# Side-chain replacements in an antibody Fv directed at peptidyl-tRNA hydrolase

The target is peptidyl-tRNA hydrolase from Aeropyrum pernix: MTGEGYKQAIVVRRDLGMGRGKAAAQAAHASCEAVFLILESGRPEWRRWLEMWRLQGQAKVVLRVESLAELQEVYSKAVEEGLPASFVRDAGKTQLEPGTPTAAAVGPAPSRLVDRITGGLKLF

The starting Fv, with VH and VL each numbered sequentially, is: VH: QVQLVQSGAEVKKPGASVKVSCKAFGYTFLDYNIHWVRQAPGQGLEWVGWINAGDGDTNYAQKFQGRVTMTRDTSISTAYMELSRLRSDDTAVYYCARAKHHTGILDIWGQGTMVTVSS VL: DIQMTQSPSSVSASVGDRVTIACRASESINVMLNWYQQRPGKAPQLLIYAAMFLKSGVPSRFSGSGSGTDFTLTINSLQPEDFATYYCQQNKKAPITFGGGTKLEIK

Predicted complex (target, then binder):
Amino acid sequence: MTGEGYKQAIVVRRDLGMGRGKAAAQAAHASCEAVFLILESGRPEWRRWLEMWRLQGQAKVVLRVESLAELQEVYSKAVEEGLPASFVRDAGKTQLEPGTPTAAAVGPAPSRLVDRITGGLKLF
Amino acid sequence: QVQLVQSGAEVKKPGASVKVSCKAFGYTFLDYNIHWVRQAPGQGLEWVGWINAGDGDTNYAQKFQGRVTMTRDTSISTAYMELSRLRSDDTAVYYCARAKHHTGILDIWGQGTMVTVSS
Amino acid sequence: DIQMTQSPSSVSASVGDRVTIACRASESINVMLNWYQQRPGKAPQLLIYAAMFLKSGVPSRFSGSGSGTDFTLTINSLQPEDFATYYCQQNKKAPITFGGGTKLEIK
Repeated sequence: MTGEGYKQAIVVRRDLGMGRGKAAAQAAHASCEAVFLILESGRPEWRRWLEMWRLQGQAKVVLRVESLAELQEVYSKAVEEGLPASFVRDAGKTQLEPGTPTAAAVGPAPSRLVDRITGGLKLF
Repeated sequence: QVQLVQSGAEVKKPGASVKVSCKAFGYTFLDYNIHWVRQAPGQGLEWVGWINAGDGDTNYAQKFQGRVTMTRDTSISTAYMELSRLRSDDTAVYYCARAKHHTGILDIWGQGTMVTVSS
Repeated sequence: DIQMTQSPSSVSASVGDRVTIACRASESINVMLNWYQQRPGKAPQLLIYAAMFLKSGVPSRFSGSGSGTDFTLTINSLQPEDFATYYCQQNKKAPITFGGGTKLEIK
């Protein structure tokens, strides 16, 4: 695996019409939850990917989807492929209903594996 | 067709060991963990541990640490679970099940192997 | 270790009914919860993974929901073949743990 790049893809629902600050917070929440999962789960290969990603500068890309179904598909594929991933919901303090799914993260993991899941998505 | 086929039923005396096999068909054996889960008569499911078929790494439930050994033979796509120093409360059906590495999602199960421990 | 508690331990219902089975984790497991069906005398079979996604081939009358500590499995329009025991299982961390099971009996 010499020279392999590592990244985290963060996928945000644009269809919800979140303001910039809210969307940024949900993206950050998804990113952190994926990292917490790795740290709490005790899976050595995920921990190695996390360490490599950190050493390489924690590359992130923020992408968008336009529906709950698209968000769910991204997450389910990441889970099926054994990638660390998160699926986050909003607390519903304002215009969103409590528990509304807002974002997901895929990785940190080898870029080629992350791209298999998210490579067709547009930037947010 | 993806399946896991286990060895036949075993009757053992307390203090003995049993080795159950689990042969994989129809998929890339090296890409999955094989988990072992047991079910005592009339009871629920209890996780024993897993082996990574690719690298042979293992993880055992604390209850079985020191009594269980999981191995695999990649040339015949077969995983094994050996449980030693058997006692009557080890009587159960022992299942193998696969999970893609890192997932812990048991998507295909073997048919089960009944292990009876009696004097 | 993460303890998984299922309720009820058994339920009796009629064909066509909607049945809901609950599962609670002793700590947050995000959505890392799976549901299995075990028919009498058979191995368990995966129904739902990541709390909400149906395994390929599972009928759409099954659904799952929840996150954090509280999860539900719902069977809409119960069919005779749904007579089985249902288990939840967390896959957040080792040791992998199962709920105690819910036996569904069709009246």

All structures and binding outcomes described here are computed predictions, not measurements.

## Round 1: VH His102Gly

The replacement modeled here is VH His102Gly, and it appears to impair binding severely. In the parent, this CDR-H3 histidine lies against target Glu45 and Trp46, hydrogen bonds to Glu45 and makes a backbone hydrogen bond to target Arg43. The variant cannot be placed reliably, perhaps because glycine both removes the ring and loosens the loop.

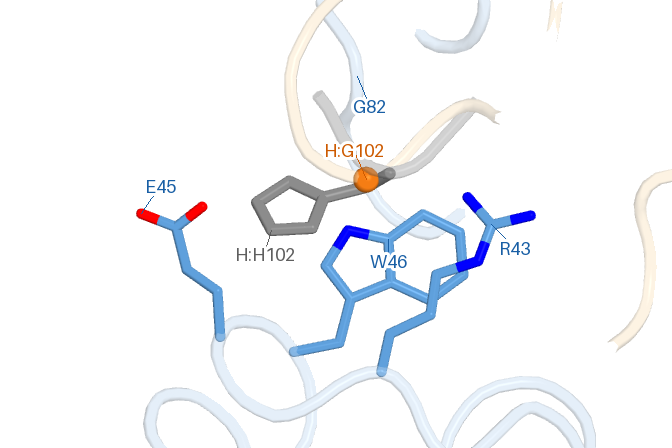
VH His102Gly beside target Arg43, Glu45 and Trp46, with the old side chain gray, the new residue orange and the target blue. Each close-up shows one of several predicted models, with close polar atoms joined by dashes; some don't hold up in repeat predictions, and the text doesn't count them.

## Round 2: VH Lys100Trp and His102Lys

With VH Lys100Trp and His102Lys, the Fv ends up with far worse predicted binding. Tryptophan cannot keep the salt bridge from VH Lys100 to target Glu81, and lysine lacks the ring that VH His102 lays against target Trp46. No dependable complex emerges, and either loss could be responsible.

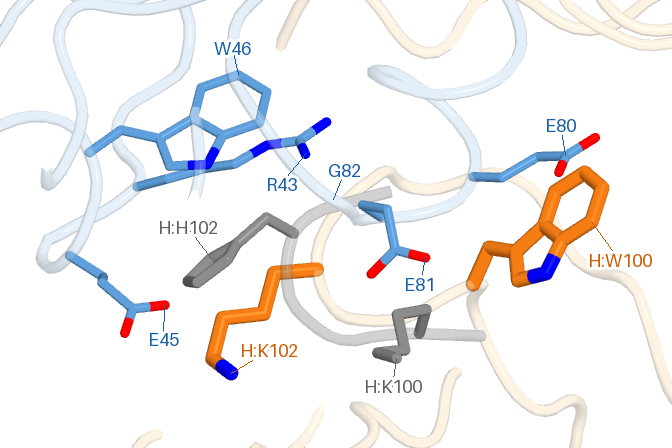
VH Lys100Trp and His102Lys with target Glu45, Trp46 and Glu81.

## Round 3: VL Val31Leu and Phe53Leu

Following VL Val31Leu and Phe53Leu, the Fv is expected to bind more tightly, and it becomes the parent. In CDR-L1, the longer Leu31 keeps its contact with target Tyr75 and also reaches target Phe87. In CDR-L2, Leu53 stays against target Tyr75 and Ser76 but leaves Gln72. VL Met52 joins the packing around Tyr75, while VH His102 loses target Glu45 and Trp46. A closer fit around the target's aromatic rings may explain the gain, although neither replacement can be credited alone.

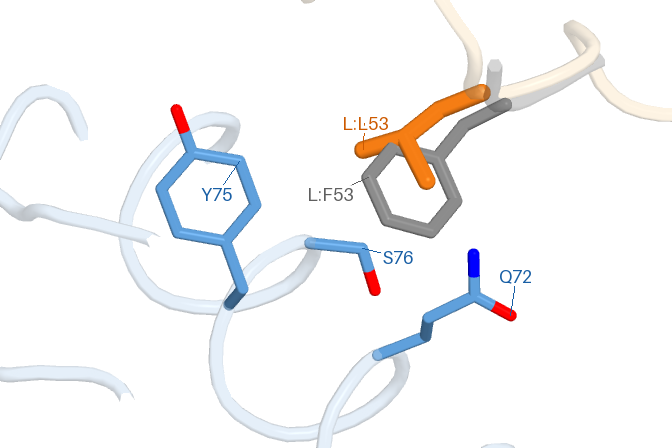
VL Phe53Leu with target Gln72, Tyr75 and Ser76.

## Round 4: VL Leu53Phe and Lys92Asn

Swapped into the parent, VL Leu53Phe and Lys92Asn greatly impair predicted binding. The first restores the original ring beside target Tyr75 and Ser76. The second removes a CDR-L3 lysine that rests on target Glu40 and pairs with its charge. The resulting structure is too uncertain to show which matters more.

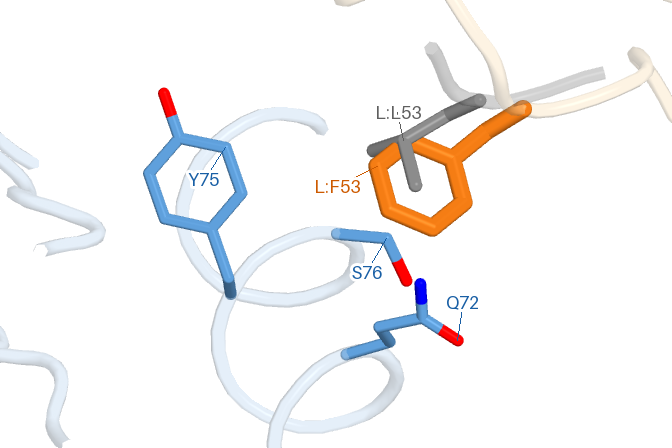
VL Leu53Phe with target Gln72, Tyr75 and Ser76.

## Round 5: VL Lys92Asn

With VL Lys92Asn alone, the modeled complex seems far more loosely bound. Asparagine loses both the packing and the salt bridge with target Glu40, and only grazes the surface. VH His102 regains target Glu45 without compensating. A short polar side chain apparently suits this position poorly, which could also account for the previous round.

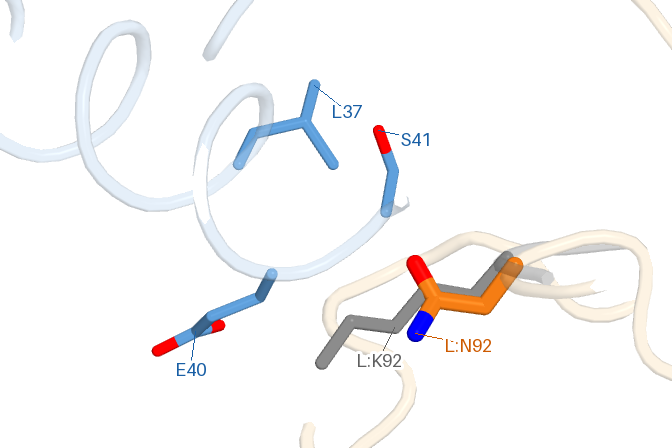
VL Lys92Asn with target Leu37, Glu40 and Ser41.

## Round 6: VH Lys100Ser and His102Gly

Modeled together, VH Lys100Ser and His102Gly appear to weaken binding sharply. Serine trades the salt bridge with target Glu81 for a hydrogen bond to the backbone of target Glu80. Glycine keeps the backbone bond to target Arg43, and new contacts form elsewhere, so the contacts alone hardly explain so large a loss. Glycine is already costly by itself in round 1, leaving the effect of serine uncertain.

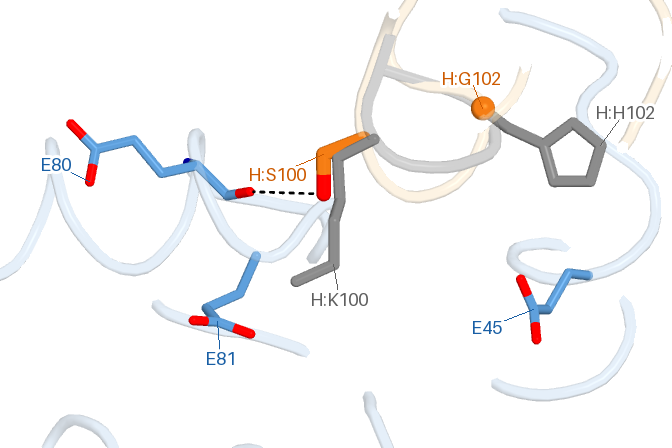
VH Lys100Ser and His102Gly with target Glu45, Glu80 and Glu81.

## Round 7: VL Asn30Asp and Leu53Ile

As for VL Asn30Asp and Leu53Ile, the Fv is predicted to bind worse. Asn30 in CDR-L1 only brushes target Leu37 and Glu40, whereas aspartate sets a negative charge close to that glutamate. Isoleucine retains the leucine's contacts and adds target Gln72, but VL Asn91 loses its backbone bond to target Arg43. Charge repulsion is a plausible cause, though it is not isolated.

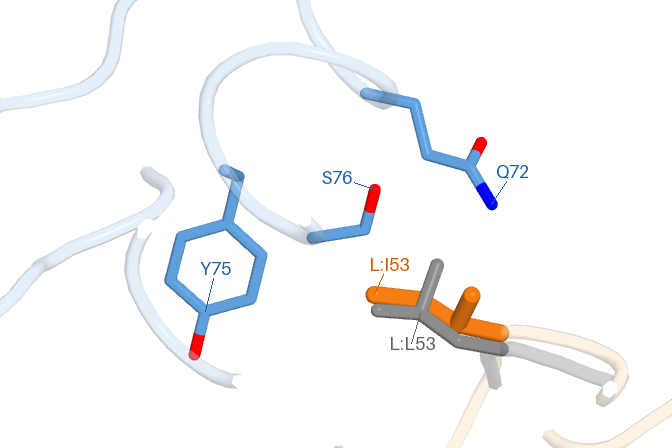
VL Leu53Ile with target Gln72, Tyr75 and Ser76.

## Round 8: VH His102Tyr and VL Met52Ile

After VH His102Tyr and VL Met52Ile, the Fv is expected to bind less tightly. Tyrosine preserves the backbone bond to target Arg43. In CDR-L2, the flexible methionine spans target Tyr75 and Phe87, while the shorter, branched isoleucine reaches only Phe87. That loss may matter even though VL Ala50 now meets Tyr75, but the bulkier VH residue could also contribute.

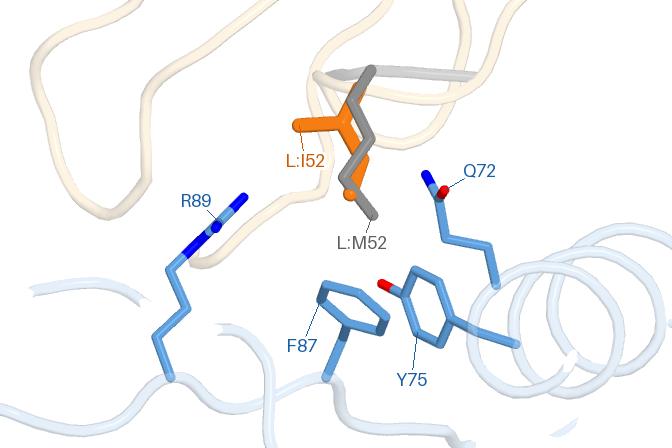
VL Met52Ile with target Gln72, Tyr75 and Phe87.

## Round 9: VL Tyr49His

Introduced into the parent, VL Tyr49His impairs computed binding. This framework tyrosine lies across Val79 and Glu80 on a target helix and hydrogen bonds to Glu80. Histidine keeps both interactions with Glu80 but loses Val79, suggesting that the larger ring's nonpolar contact has value beyond the hydrogen bond.

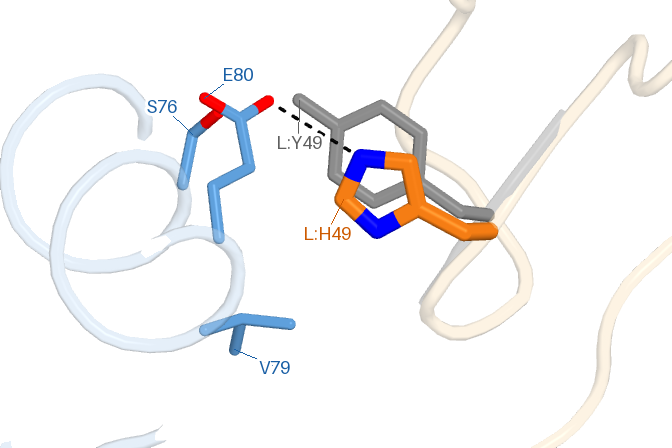
VL Tyr49His with target Ser76, Val79 and Glu80.

## Round 10: VL Met32Phe and Tyr49Asn

With VL Met32Phe and Tyr49Asn, the predicted complex seems much more loosely bound. A rigid ring replaces the CDR-L1 methionine that rests on target Leu37, and a small amide replaces the tyrosine over target Val79 and Glu80. Crowding and lost packing are both conceivable, but there is no reliable structure to distinguish them.

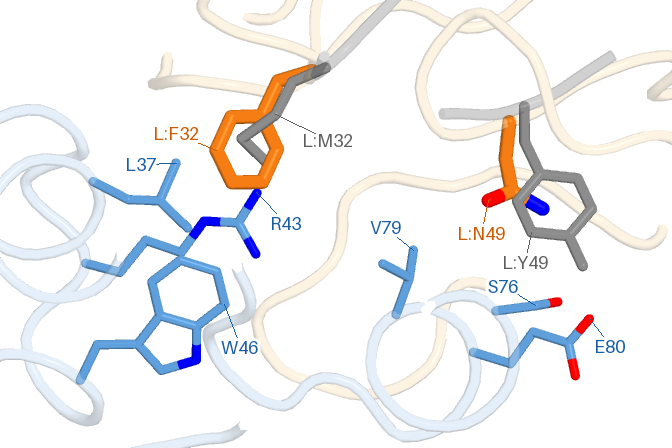
VL Met32Phe and Tyr49Asn with target Leu37, Val79 and Glu80.

## Round 11: VL Tyr49Asn and Leu53Ile

The pair modeled here is VL Tyr49Asn and Leu53Ile, and it appears to impair binding greatly. Asparagine loses target Glu80 and scarcely reaches Val79. Isoleucine keeps target Tyr75 and Ser76, although VL Leu31 slips away from Tyr75. Read alongside round 9, the result suggests a need for the large ring at VL position 49, without excluding a cost from isoleucine.

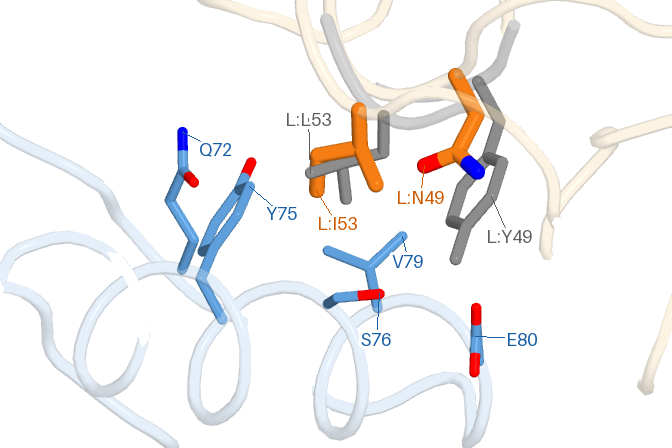
VL Tyr49Asn and Leu53Ile with target Tyr75, Ser76, Val79 and Glu80.

## Round 12: VH Thr103Ala

With VH Thr103Ala, the Fv ends up with better predicted binding, and the replacement is carried forward. Both residues make only marginal contact near target Arg43, Val79 and Gly82. The gains lie elsewhere in CDR-H3, where Lys100 now packs against target Glu81 and His102 recovers its hydrogen bond and packing with target Glu45. The smaller side chain probably lets its neighbors settle closer to the target.

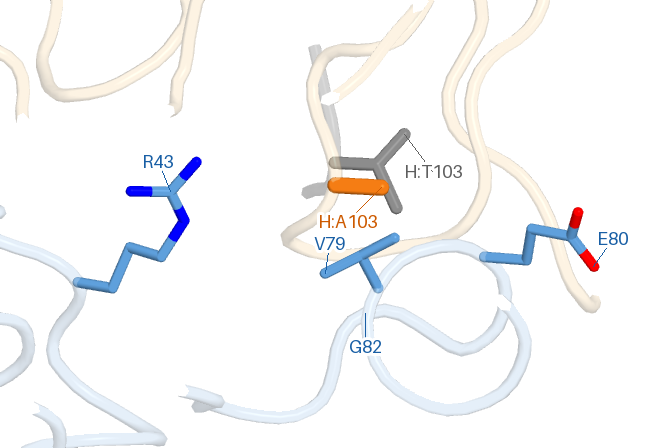
VH Thr103Ala with target Arg43, Val79, Glu80 and Gly82.

## Round 13: VH His102Lys and VL Met32Glu

Following VH His102Lys and VL Met32Glu, the Fv is expected to bind far less tightly. Lysine removes a ring now nestled against target Glu45, Trp46 and Gly82, while glutamate puts a charge where methionine meets the nonpolar target Leu37. Both seem poor chemical matches, but the variant has no trustworthy binding geometry to examine.

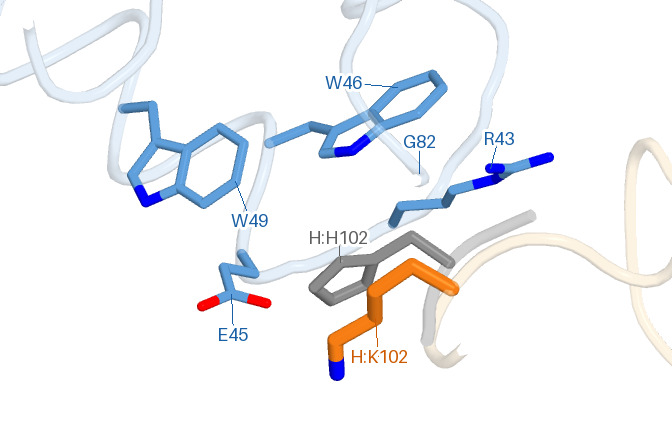
VH His102Lys with target Arg43, Glu45, Trp46 and Gly82.

## Round 14: VH Asp55Ser and Lys100Arg

Swapped into the parent, VH Asp55Ser and Lys100Arg leave predicted binding about the same and are not retained. Position 55 in CDR-H2 has no consistent target contact with either residue. Arginine preserves the salt bridge to target Glu81 and adds packing on Glu80, but also approaches the positively charged target Arg116. These effects may offset one another.

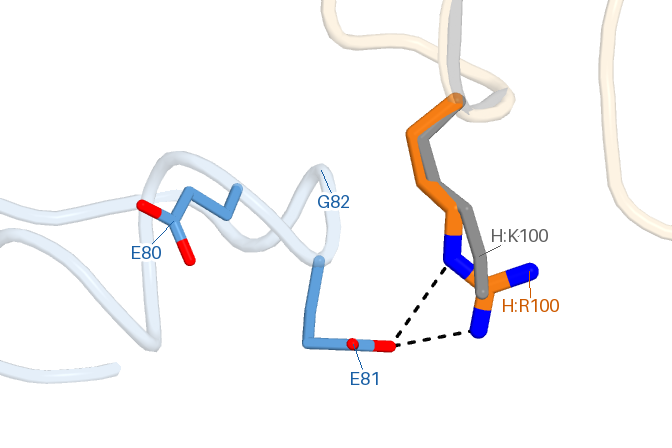
VH Lys100Arg with target Glu80, Glu81 and Gly82.

## Round 15: VL Leu53Ser

With VL Leu53Ser, the modeled complex seems more loosely bound. Serine hydrogen bonds to target Ser76 but gives up the leucine's packing there and on Tyr75. VL Tyr49 also loses target Val79, and VL Met52 shifts from target Tyr75 and Phe87 to Gln72. Leucine thus appears to support a wider nonpolar cluster that a small polar residue cannot sustain.

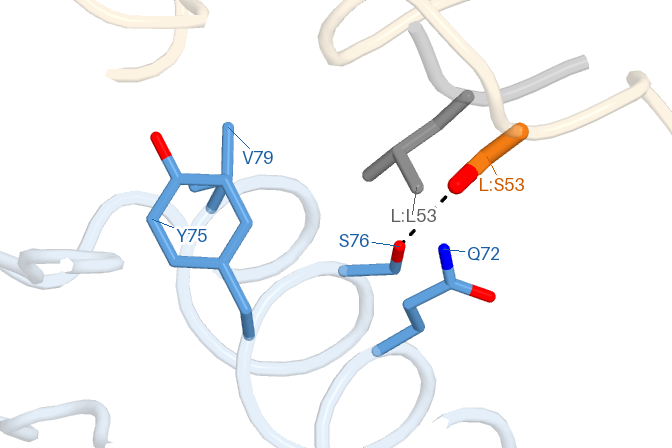
VL Leu53Ser with target Gln72, Tyr75, Ser76 and Val79.

## Round 16: VL Lys92Leu and Lys93Arg

Modeled together, VL Lys92Leu and Lys93Arg appear to enhance binding slightly, and both enter the parent. Leucine forfeits the salt bridge but lies against target Glu40 and Ser41 and keeps a backbone bond to Arg43. Arginine maintains contact with target Ser41 and adds a hydrogen bond to the backbone of Glu40. Elsewhere, VL Asn30 gains target Leu37 and VL Leu31 loses target Phe87. The contributions cannot be separated, but the contrast with asparagine suggests that packing matters more than charge at VL position 92.

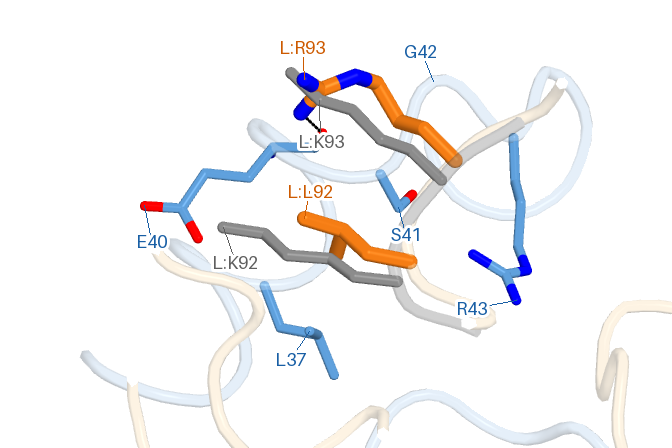
VL Lys92Leu and Lys93Arg with target Glu40, Ser41 and Arg43.

## Round 17: VH Ala53Pro and His102Phe

As for VH Ala53Pro and His102Phe, predicted binding ends up worse. Neither alanine nor proline in CDR-H2 steadily engages the target. Phenylalanine keeps target Arg43 and Glu45 but loses Trp46 and Gly82, and VL Leu92 loses its backbone bond to Arg43. The smaller, polar histidine ring may fit better, although an indirect effect of proline remains possible.

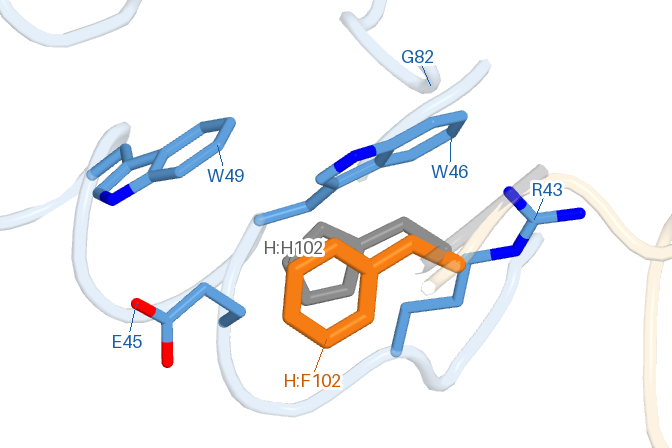
VH His102Phe with target Arg43, Glu45, Trp46 and Gly82.

## Round 18: VL Ala50Phe

After VL Ala50Phe, the Fv is expected to bind much less tightly. In the parent, this CDR-L2 alanine sits directly against target Tyr75. The variant cannot be positioned with confidence, plausibly because a phenyl ring does not fit where a methyl group already meets the target.

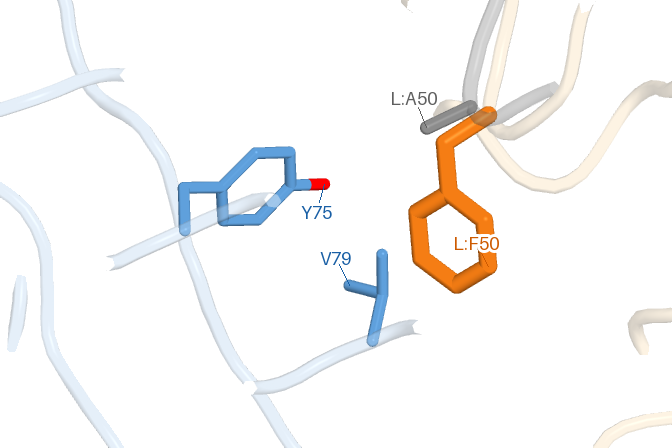
VL Ala50Phe with target Tyr75 and Val79.

## The resulting design and the target's preferences

The best design is the parent established in round 16, which is predicted to bind far better than the starting Fv and has a confidently modeled interface. It carries VH Thr103Ala together with VL Val31Leu, Phe53Leu, Lys92Leu and Lys93Arg.

Its sequence is: VH: QVQLVQSGAEVKKPGASVKVSCKAFGYTFLDYNIHWVRQAPGQGLEWVGWINAGDGDTNYAQKFQGRVTMTRDTSISTAYMELSRLRSDDTAVYYCARAKHHAGILDIWGQGTMVTVSS VL: DIQMTQSPSSVSASVGDRVTIACRASESINLMLNWYQQRPGKAPQLLIYAAMLLKSGVPSRFSGSGSGTDFTLTINSLQPEDFATYYCQQNLRAPITFGGGTKLEIK

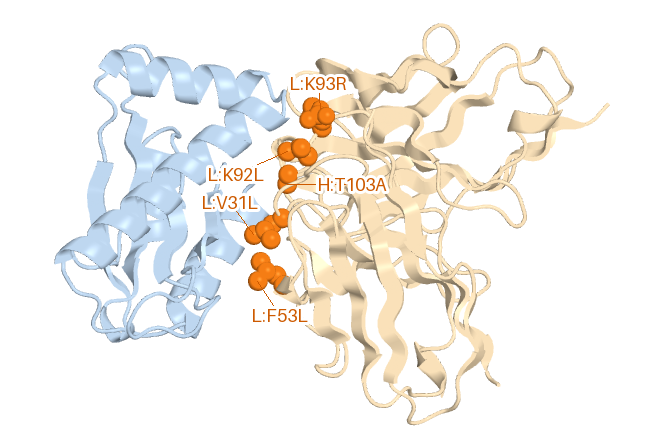
The whole complex, with the target pale blue, the Fv pale orange and the side chains that differ from the start as orange spheres.

Around target Tyr75, Val79 and Phe87, the predictions favor closely fitted nonpolar packing: leucines at VL positions 31 and 53, methionine at 52, a small alanine at 50, and tyrosine at 49, which also hydrogen bonds to target Glu80. Along target Leu37 to Arg43, they favor VL Met32, a side chain able to pack at VL position 92, a long basic one at 93, and backbone hydrogen bonds to Arg43 from VL Asn91, VL Leu92 and VH His102. In CDR-H3, they favor lysine or arginine at position 100 opposite target Glu81, histidine at 102 against target Glu45 and Trp46, and alanine over threonine at 103.

Single replacements argue against glycine at VH position 102 and, in VL, against a smaller ring at 49, bulk at 50 and short polar residues at 53 or 92. Paired replacements suggest, less firmly, avoiding acidic residues at VL positions 30 and 32 and any substitute tried for VH His102. Overall, the predictions favor side chains that preserve the surrounding packing over those that trade it for a hydrogen bond.